Designing a minibinder against RNA polymerase subunit sigma-24

The target is sigma-24 from Candidatus Cloacimonadota, one of the sigma factors that direct bacterial RNA polymerase to promoters. The binding site is mostly helical, a hydrophobic surface bordered by charged side chains.

Target sequence: MVDNNGADRIDDAEIIERVKVGDDDAFELLVRKYQKSIYRLAYRMTGDHFTADELSMETFLRVYKSIKRFRRGANFFNWLYTIGIHLCLNYLKKEKKRFSMESDKISNISSKNRKEAGLLDKVIVKETDQKIREAISHLPEKLKIVLLLRIEEELSYEEISRILRIPQGTVMSRLNRARSSLQKSMKGYLNL

Starting binder, 64 residues: STERFREMYERSLAEAKRTIAALPPDSQKSKENQAFLQAAEEVAKKGTSELYIAALFLDLMITP

In silico complex, binder last:
Amino acid sequence: MVDNNGADRIDDAEIIERVKVGDDDAFELLVRKYQKSIYRLAYRMTGDHFTADELSMETFLRVYKSIKRFRRGANFFNWLYTIGIHLCLNYLKKEKKRFSMESDKISNISSKNRKEAGLLDKVIVKETDQKIREAISHLPEKLKIVLLLRIEEELSYEEISRILRIPQGTVMSRLNRARSSLQKSMKGYLNL
Amino acid sequence: STERFREMYERSLAEAKRTIAALPPDSQKSKENQAFLQAAEEVAKKGTSELYIAALFLDLMITP
């Protein structure tokens, strides 16, 4: 859903110029306006409320420190989202590296534990909404972020292309692959 | 916030029904889309917090 459409984004210009000259009350206006959107982005990307809080706070700190570099007339929403996405992706890269080192240890332990586990005969039936959430969570991060930007933020292909710095054709192909993956998972779940 | 999700869901549902109505009724695609529509409606009935998931599911799964 588009809150206040593009008119709110155009109105940001005056507030931003006040922030550039040290008006912290103006900055609070920007935070209040965008904090829910940035939190939602961070939560959808990371899956953890605590992490989402931290990343959204870091996003606005980075915005505050960098606001003088923001050119008058540019799209503030897109600039803000670019900062938020980069912080989220950096976090996920660090977690992937840390998890990979722990997974090497777990893989050695898991080989031994697989011989002892014997839990493969337990079937867990998931409700439809849980299955949908699971299918989305299992998408590769590159597909998931494009999907979330297109659907939740209703951004155009051109806007997504600029934010992620990928060609529009890549945006389209990633959306198509995300849809195909979800269709395959859900057809299997629904016995289609 | 709740109003936003309801509007999202209603928009997605209307578009999904139009997509299904344009398909041959006995086609495999129509049968699949009907199953997806039914699944989304079940999710939506669980509460207003699930309307977002139902809308997203409709938008992604139901195609011509």

The binder's third helix lays I53, L56, F57, L60 and M61 against a hydrophobic patch that includes target I132, I136, L147, I151, L182 and M186. Its second helix reaches target K187, L190 and L192, and its first lies near target R40 and E154. All structures and effects described here are computed, with each design judged at its predicted interface, and none is measured. Substitutions always refer to the binder, and each trial is compared with the baseline, the best design so far.

1. F57Y lowers predicted affinity. Binder F57, on the third helix, packs against target I132 and M186. Tyrosine adds a hydroxyl that may be costly to bury there without a partner, but the variant has no reliable pose in which to check this.

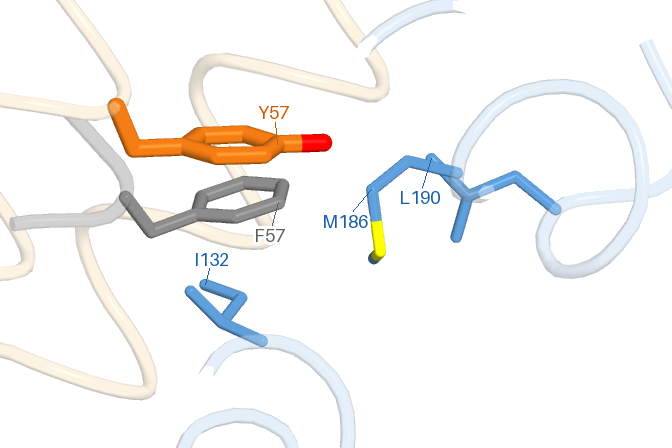
Close-up of F57Y near target I132, M186 and L190, with the old side chain gray, the new one orange and target residues blue. These views use one predicted model apiece and draw its polar contacts as dashes; the description keeps to bonds found in a majority of the models.

2. With M61L, the binder is predicted to bind more weakly. M61 rests on target L182, Q183 and M186, and its backbone hydrogen-bonds to Q183. Branched leucine may fit this arrangement less easily than flexible methionine, although its placement is uncertain.

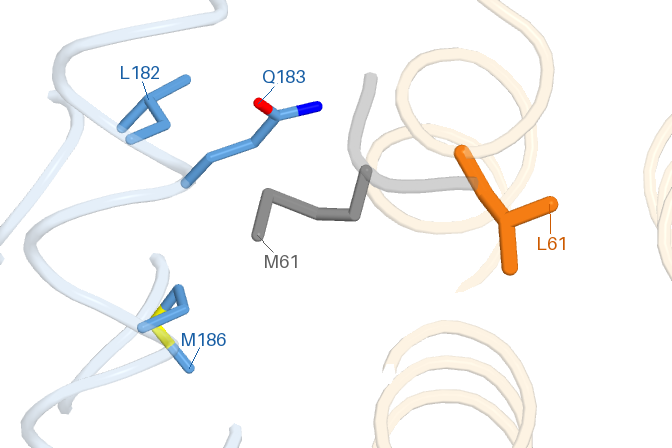
M61L laid onto the earlier pose, beside target L182, Q183 and M186.

3. Predicted affinity falls with E32V/A35D/K46R. On the second helix, valine cannot keep E32's salt bridge to target K187, and aspartate puts charge where A35 touches target L192. Arginine preserves the charge of loop residue K46, which pairs with target E127 and D129. No dependable pose emerges, and the effects cannot be separated.

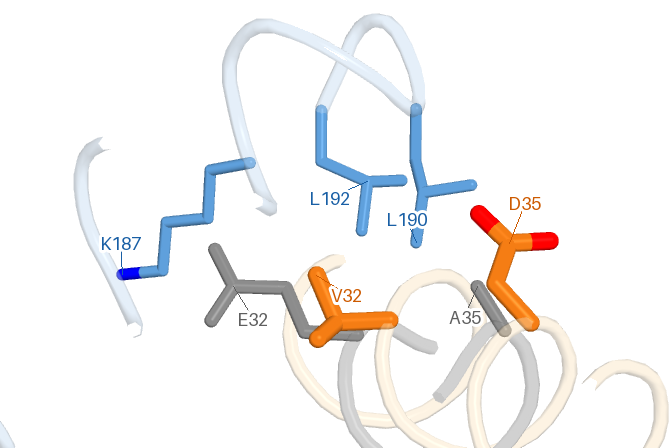
E32V and A35D laid onto the earlier pose, near target K187, L190 and L192.

4. F36D/K46R/L60W is predicted to bind more weakly, and its pose is unresolved. Aspartate replaces a ring that lies against target M186, K187, L190 and L192, while tryptophan adds bulk where L60 meets target L147 and L182. Lost packing and crowding are both plausible causes.

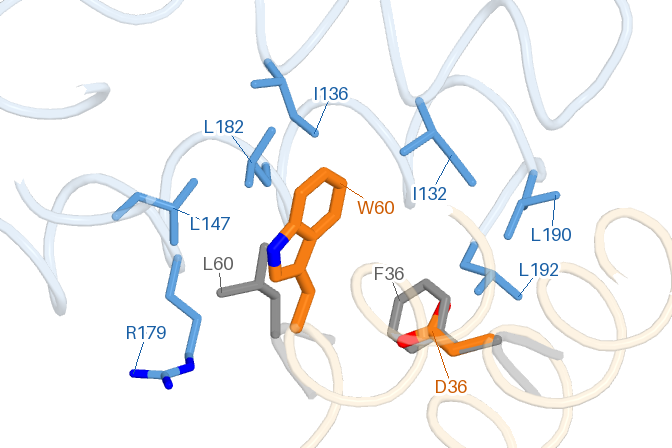
L60W and F36D laid onto the earlier pose, with target residues including L147, L182, L190 and L192.

5. With F57Y/L60F/M61L, predicted affinity rises sharply, and this design becomes the baseline. The pose shifts, letting Y57 pack against target I132, I136, L147, I151 and E152 and hydrogen-bond to E152. F60 lies on target L147, I151 and R179, L61 keeps methionine's contacts, and binder K46 loses its salt bridges. F57Y and M61L were each unfavorable alone, so the substitutions appear to cooperate, perhaps because the new pose gives the tyrosine hydroxyl a partner. L60F has not been tested by itself.

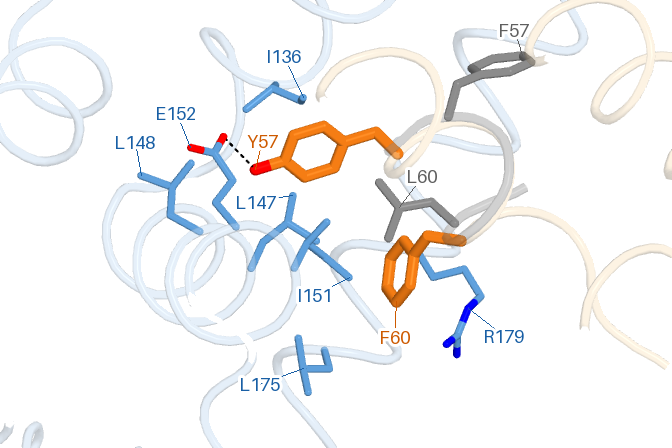
F57Y and L60F among target residues including I136, L147, I151, E152 and R179.

6. E32D/Q34K/L56M causes a steep fall in predicted affinity. In the baseline, E32 pairs with target K187, Q34 has no steady contact, and L56 only grazes target I151. These modest contacts do not explain the loss, and the variant cannot be placed with confidence.

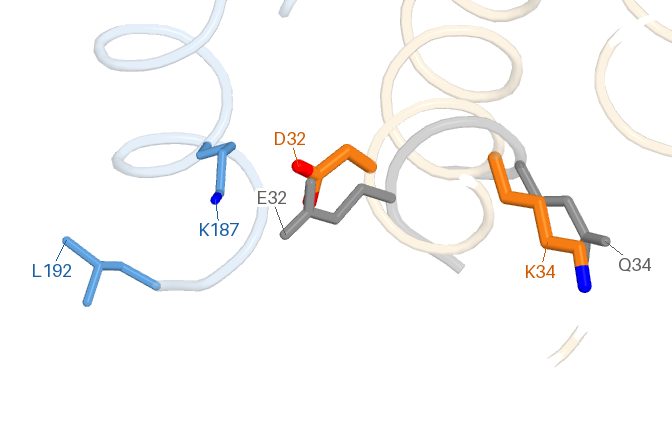
E32D and Q34K, shown with target K187 and L192.

7. D59L is predicted to bind more tightly and is carried into the baseline. Neither side chain at this third-helix position makes steady contact with the target. Elsewhere, binder E50 gains a salt bridge to target R44, A54 meets target D129, and L58 meets target T128, while binder R4 loses a salt bridge to target E153. The benefit is probably indirect: leucine favors a helix more than aspartate does and may steady this one.

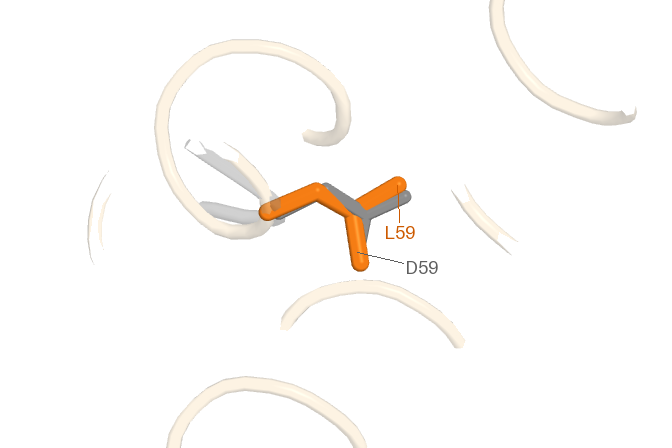
D59L, with no target residue close enough to be drawn.

8. E32D alone leaves predicted affinity essentially unchanged, so the baseline stays. The shorter acid still pairs with target K187 and packs against K187 and L192. It is therefore unlikely to be the sole cause of the loss in trial 6.

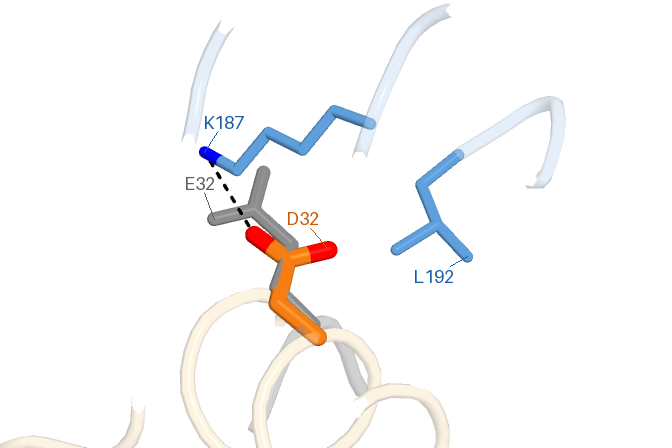
E32D beside target K187 and L192.

9. R4N makes no appreciable difference to predicted affinity. Binder R4, on the first helix, only brushes target V2, N4 and the acidic stretch from E152 to E154. Asparagine makes no steady contact, but there seems to be little to lose.

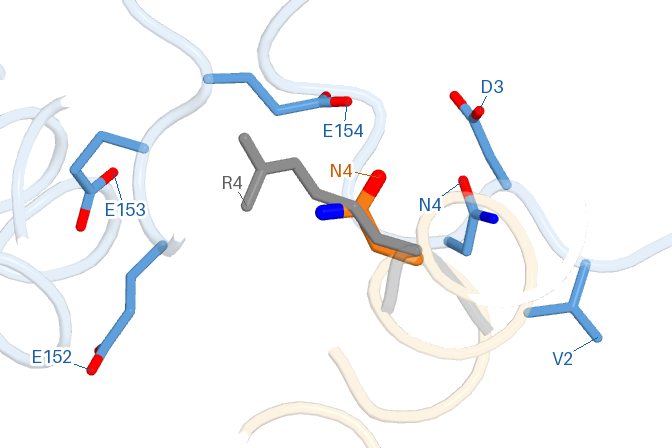
R4N near target V2, N4, E152, E153 and E154.

10. With R11S, predicted affinity holds level. Serine gives up the first helix's salt bridge from R11 to target E154. Such pairs often contribute little at the edge of an interface, where water competes for both charges.

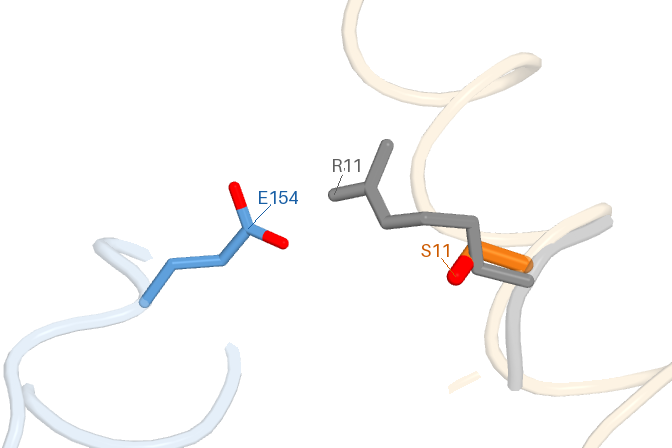
R11S opposite target E154.

11. A35V/Y57L/L58M is predicted to bind far more weakly, with no trustworthy pose. Leucine lacks both the ring that Y57 sets in the hydrophobic patch and its hydrogen bond to target E152, making it a natural suspect. However, A35 touches target L192 and L58 packs on target T128, I132 and M186, so those substitutions may also contribute.

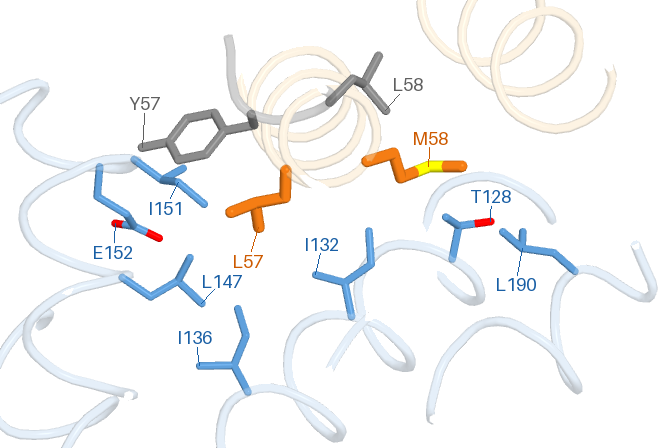
Y57L and L58M with target residues including T128, I132, I136, I151 and E152.

12. Predicted affinity falls sharply with L58D. Leucine's packing on target T128, I132 and M186 disappears, and in a shifted pose the aspartate lies near a like charge, target D53. The second helix also loses contacts with target K187 and L192. Burying a carboxylate at the leucine's site is probably costly enough to displace the binder.

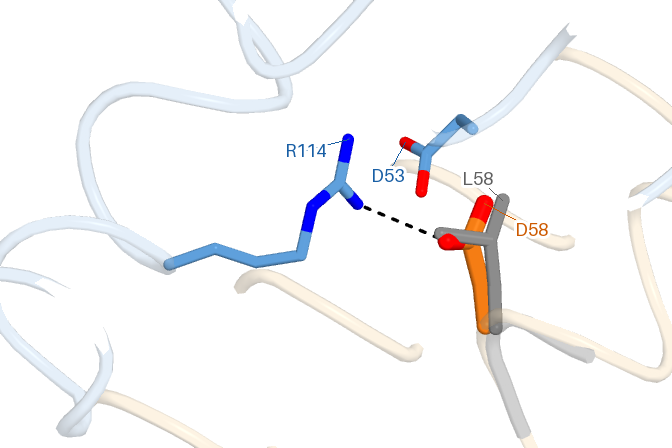
L58D with the old binder laid onto the new pose, near target D53 and R114.

13. The E50L variant is predicted to bind more weakly. On the third helix, E50 forms salt bridges with target R44 and R133, and leucine keeps only the backbone hydrogen bond to R133. Binder F60 also loses contact with target L175. Salt bridges gained by binder R4 and K46 do not compensate, suggesting that an acid suits this basic spot.

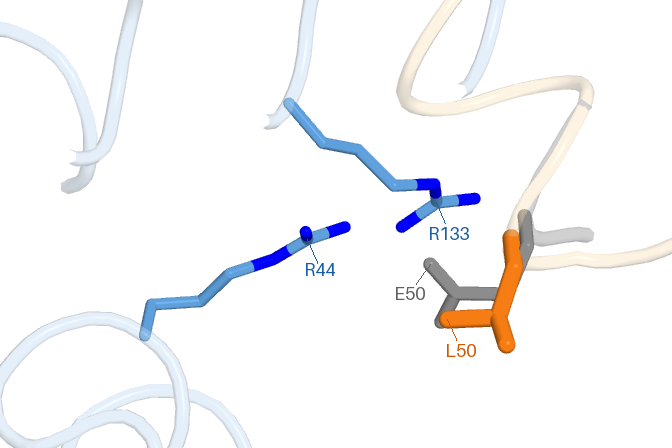
E50L beside target R44 and R133.

14. E32D/L51S/L56M has about the same predicted affinity as the baseline. D32 keeps the salt bridge to target K187, S51 gives up leucine's packing on target D129, and M56 only skims target I151. Binder K46 regains its salt bridges. Tolerance of E32D and L56M together casts suspicion on Q34K in trial 6, although the baseline has since changed.

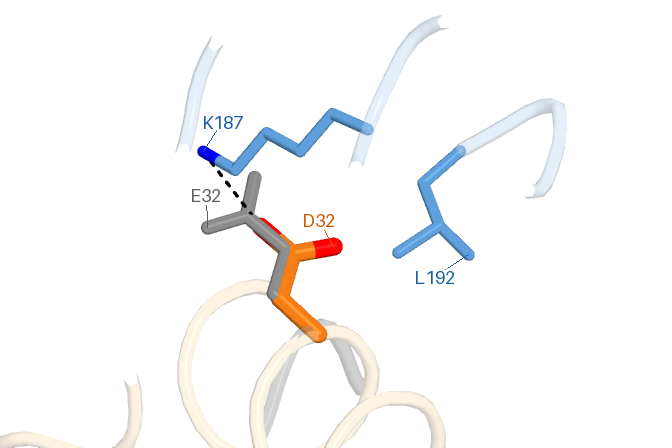
E32D with target K187 and L192.

15. Predicted affinity scarcely moves with F5Q/L56V/F60D. Q5 loses the first helix's packing on target R40, and V56 remains marginal. D60 gives up the ring's contacts with target L147 and L175, but still touches I151 and forms a salt bridge with R179. That pairing may offset the lost packing, though other contacts change too, including loss of binder E50's salt bridge to target R44.

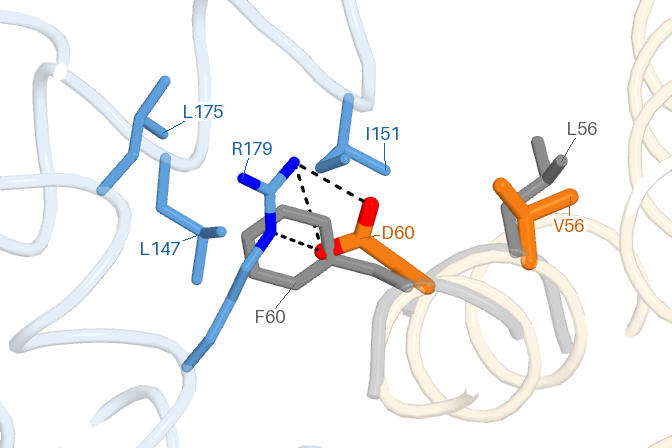
F60D and L56V near target L147, I151, L175 and R179.

16. E32L/F36Y/L56I is also neutral for predicted affinity. L32 loses the salt bridge to target K187 but still touches L192. Y36 keeps only target L190 among the old ring's partners, and I56 just reaches target I151. The second helix's charge pair thus seems dispensable, at least in this combination.

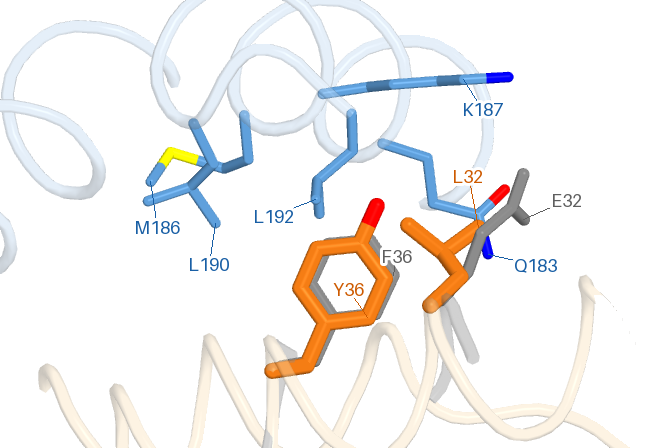
F36Y and E32L with target Q183, M186, K187, L190 and L192.

17. L58I leaves predicted affinity about where it was. Isoleucine keeps the contact with target I132 but loses T128 and M186, while binder L61 gains packing on target R179. Set beside L58D, this suggests that hydrophobic character matters more here than exact shape.

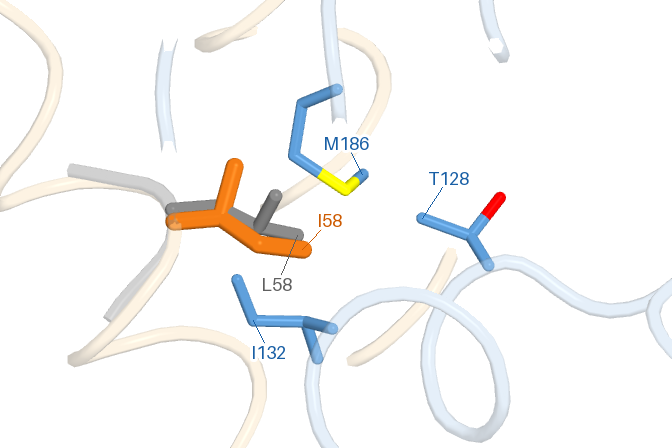
L58I beside target T128, I132 and M186.

The best design is the one from trial 7. It carries F57Y/D59L/L60F/M61L, has a confidently modelled interface, and is predicted to bind far more tightly than the starting binder.

Final sequence: STERFREMYERSLAEAKRTIAALPPDSQKSKENQAFLQAAEEVAKKGTSELYIAALYLLFLITP

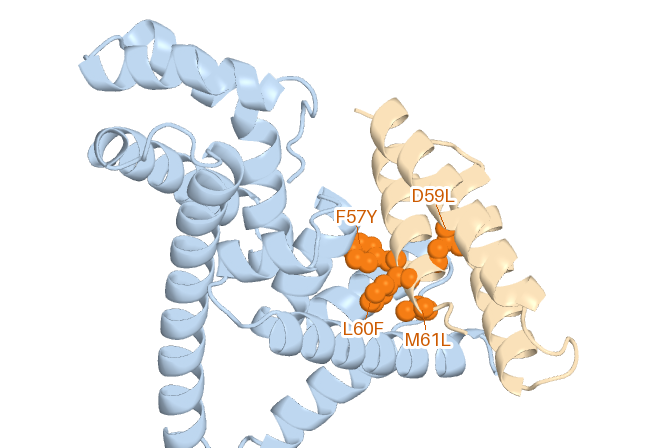
The whole final complex, with the target pale blue, the binder pale orange and side chains that differ from the start as orange spheres.

The predictions favor an interface carried by the binder's third helix. Tyrosine at 57 covers target I132, I136, L147 and I151 and hydrogen-bonds to E152, but its benefit appears only together with F60 and with L61, which rests on target L182, Q183 and M186. Position 58 needs a hydrophobic side chain such as leucine or isoleucine against target I132. Glutamate is favored at 50, facing target R44 and R133, and leucine is preferred over aspartate at 59 despite making no steady contact.

There is more freedom at binder positions 4, 11, 32 and 56. Within combinations, tyrosine is tolerated at 36, as is aspartate at 60, where it can pair with target R179. The predictions argue most clearly against an acid at 58, leucine at 50, and introducing F57Y or M61L alone. Q34K, Y57L, L60W and aspartate at 35 or 36 also merit caution, though each appears only alongside other substitutions.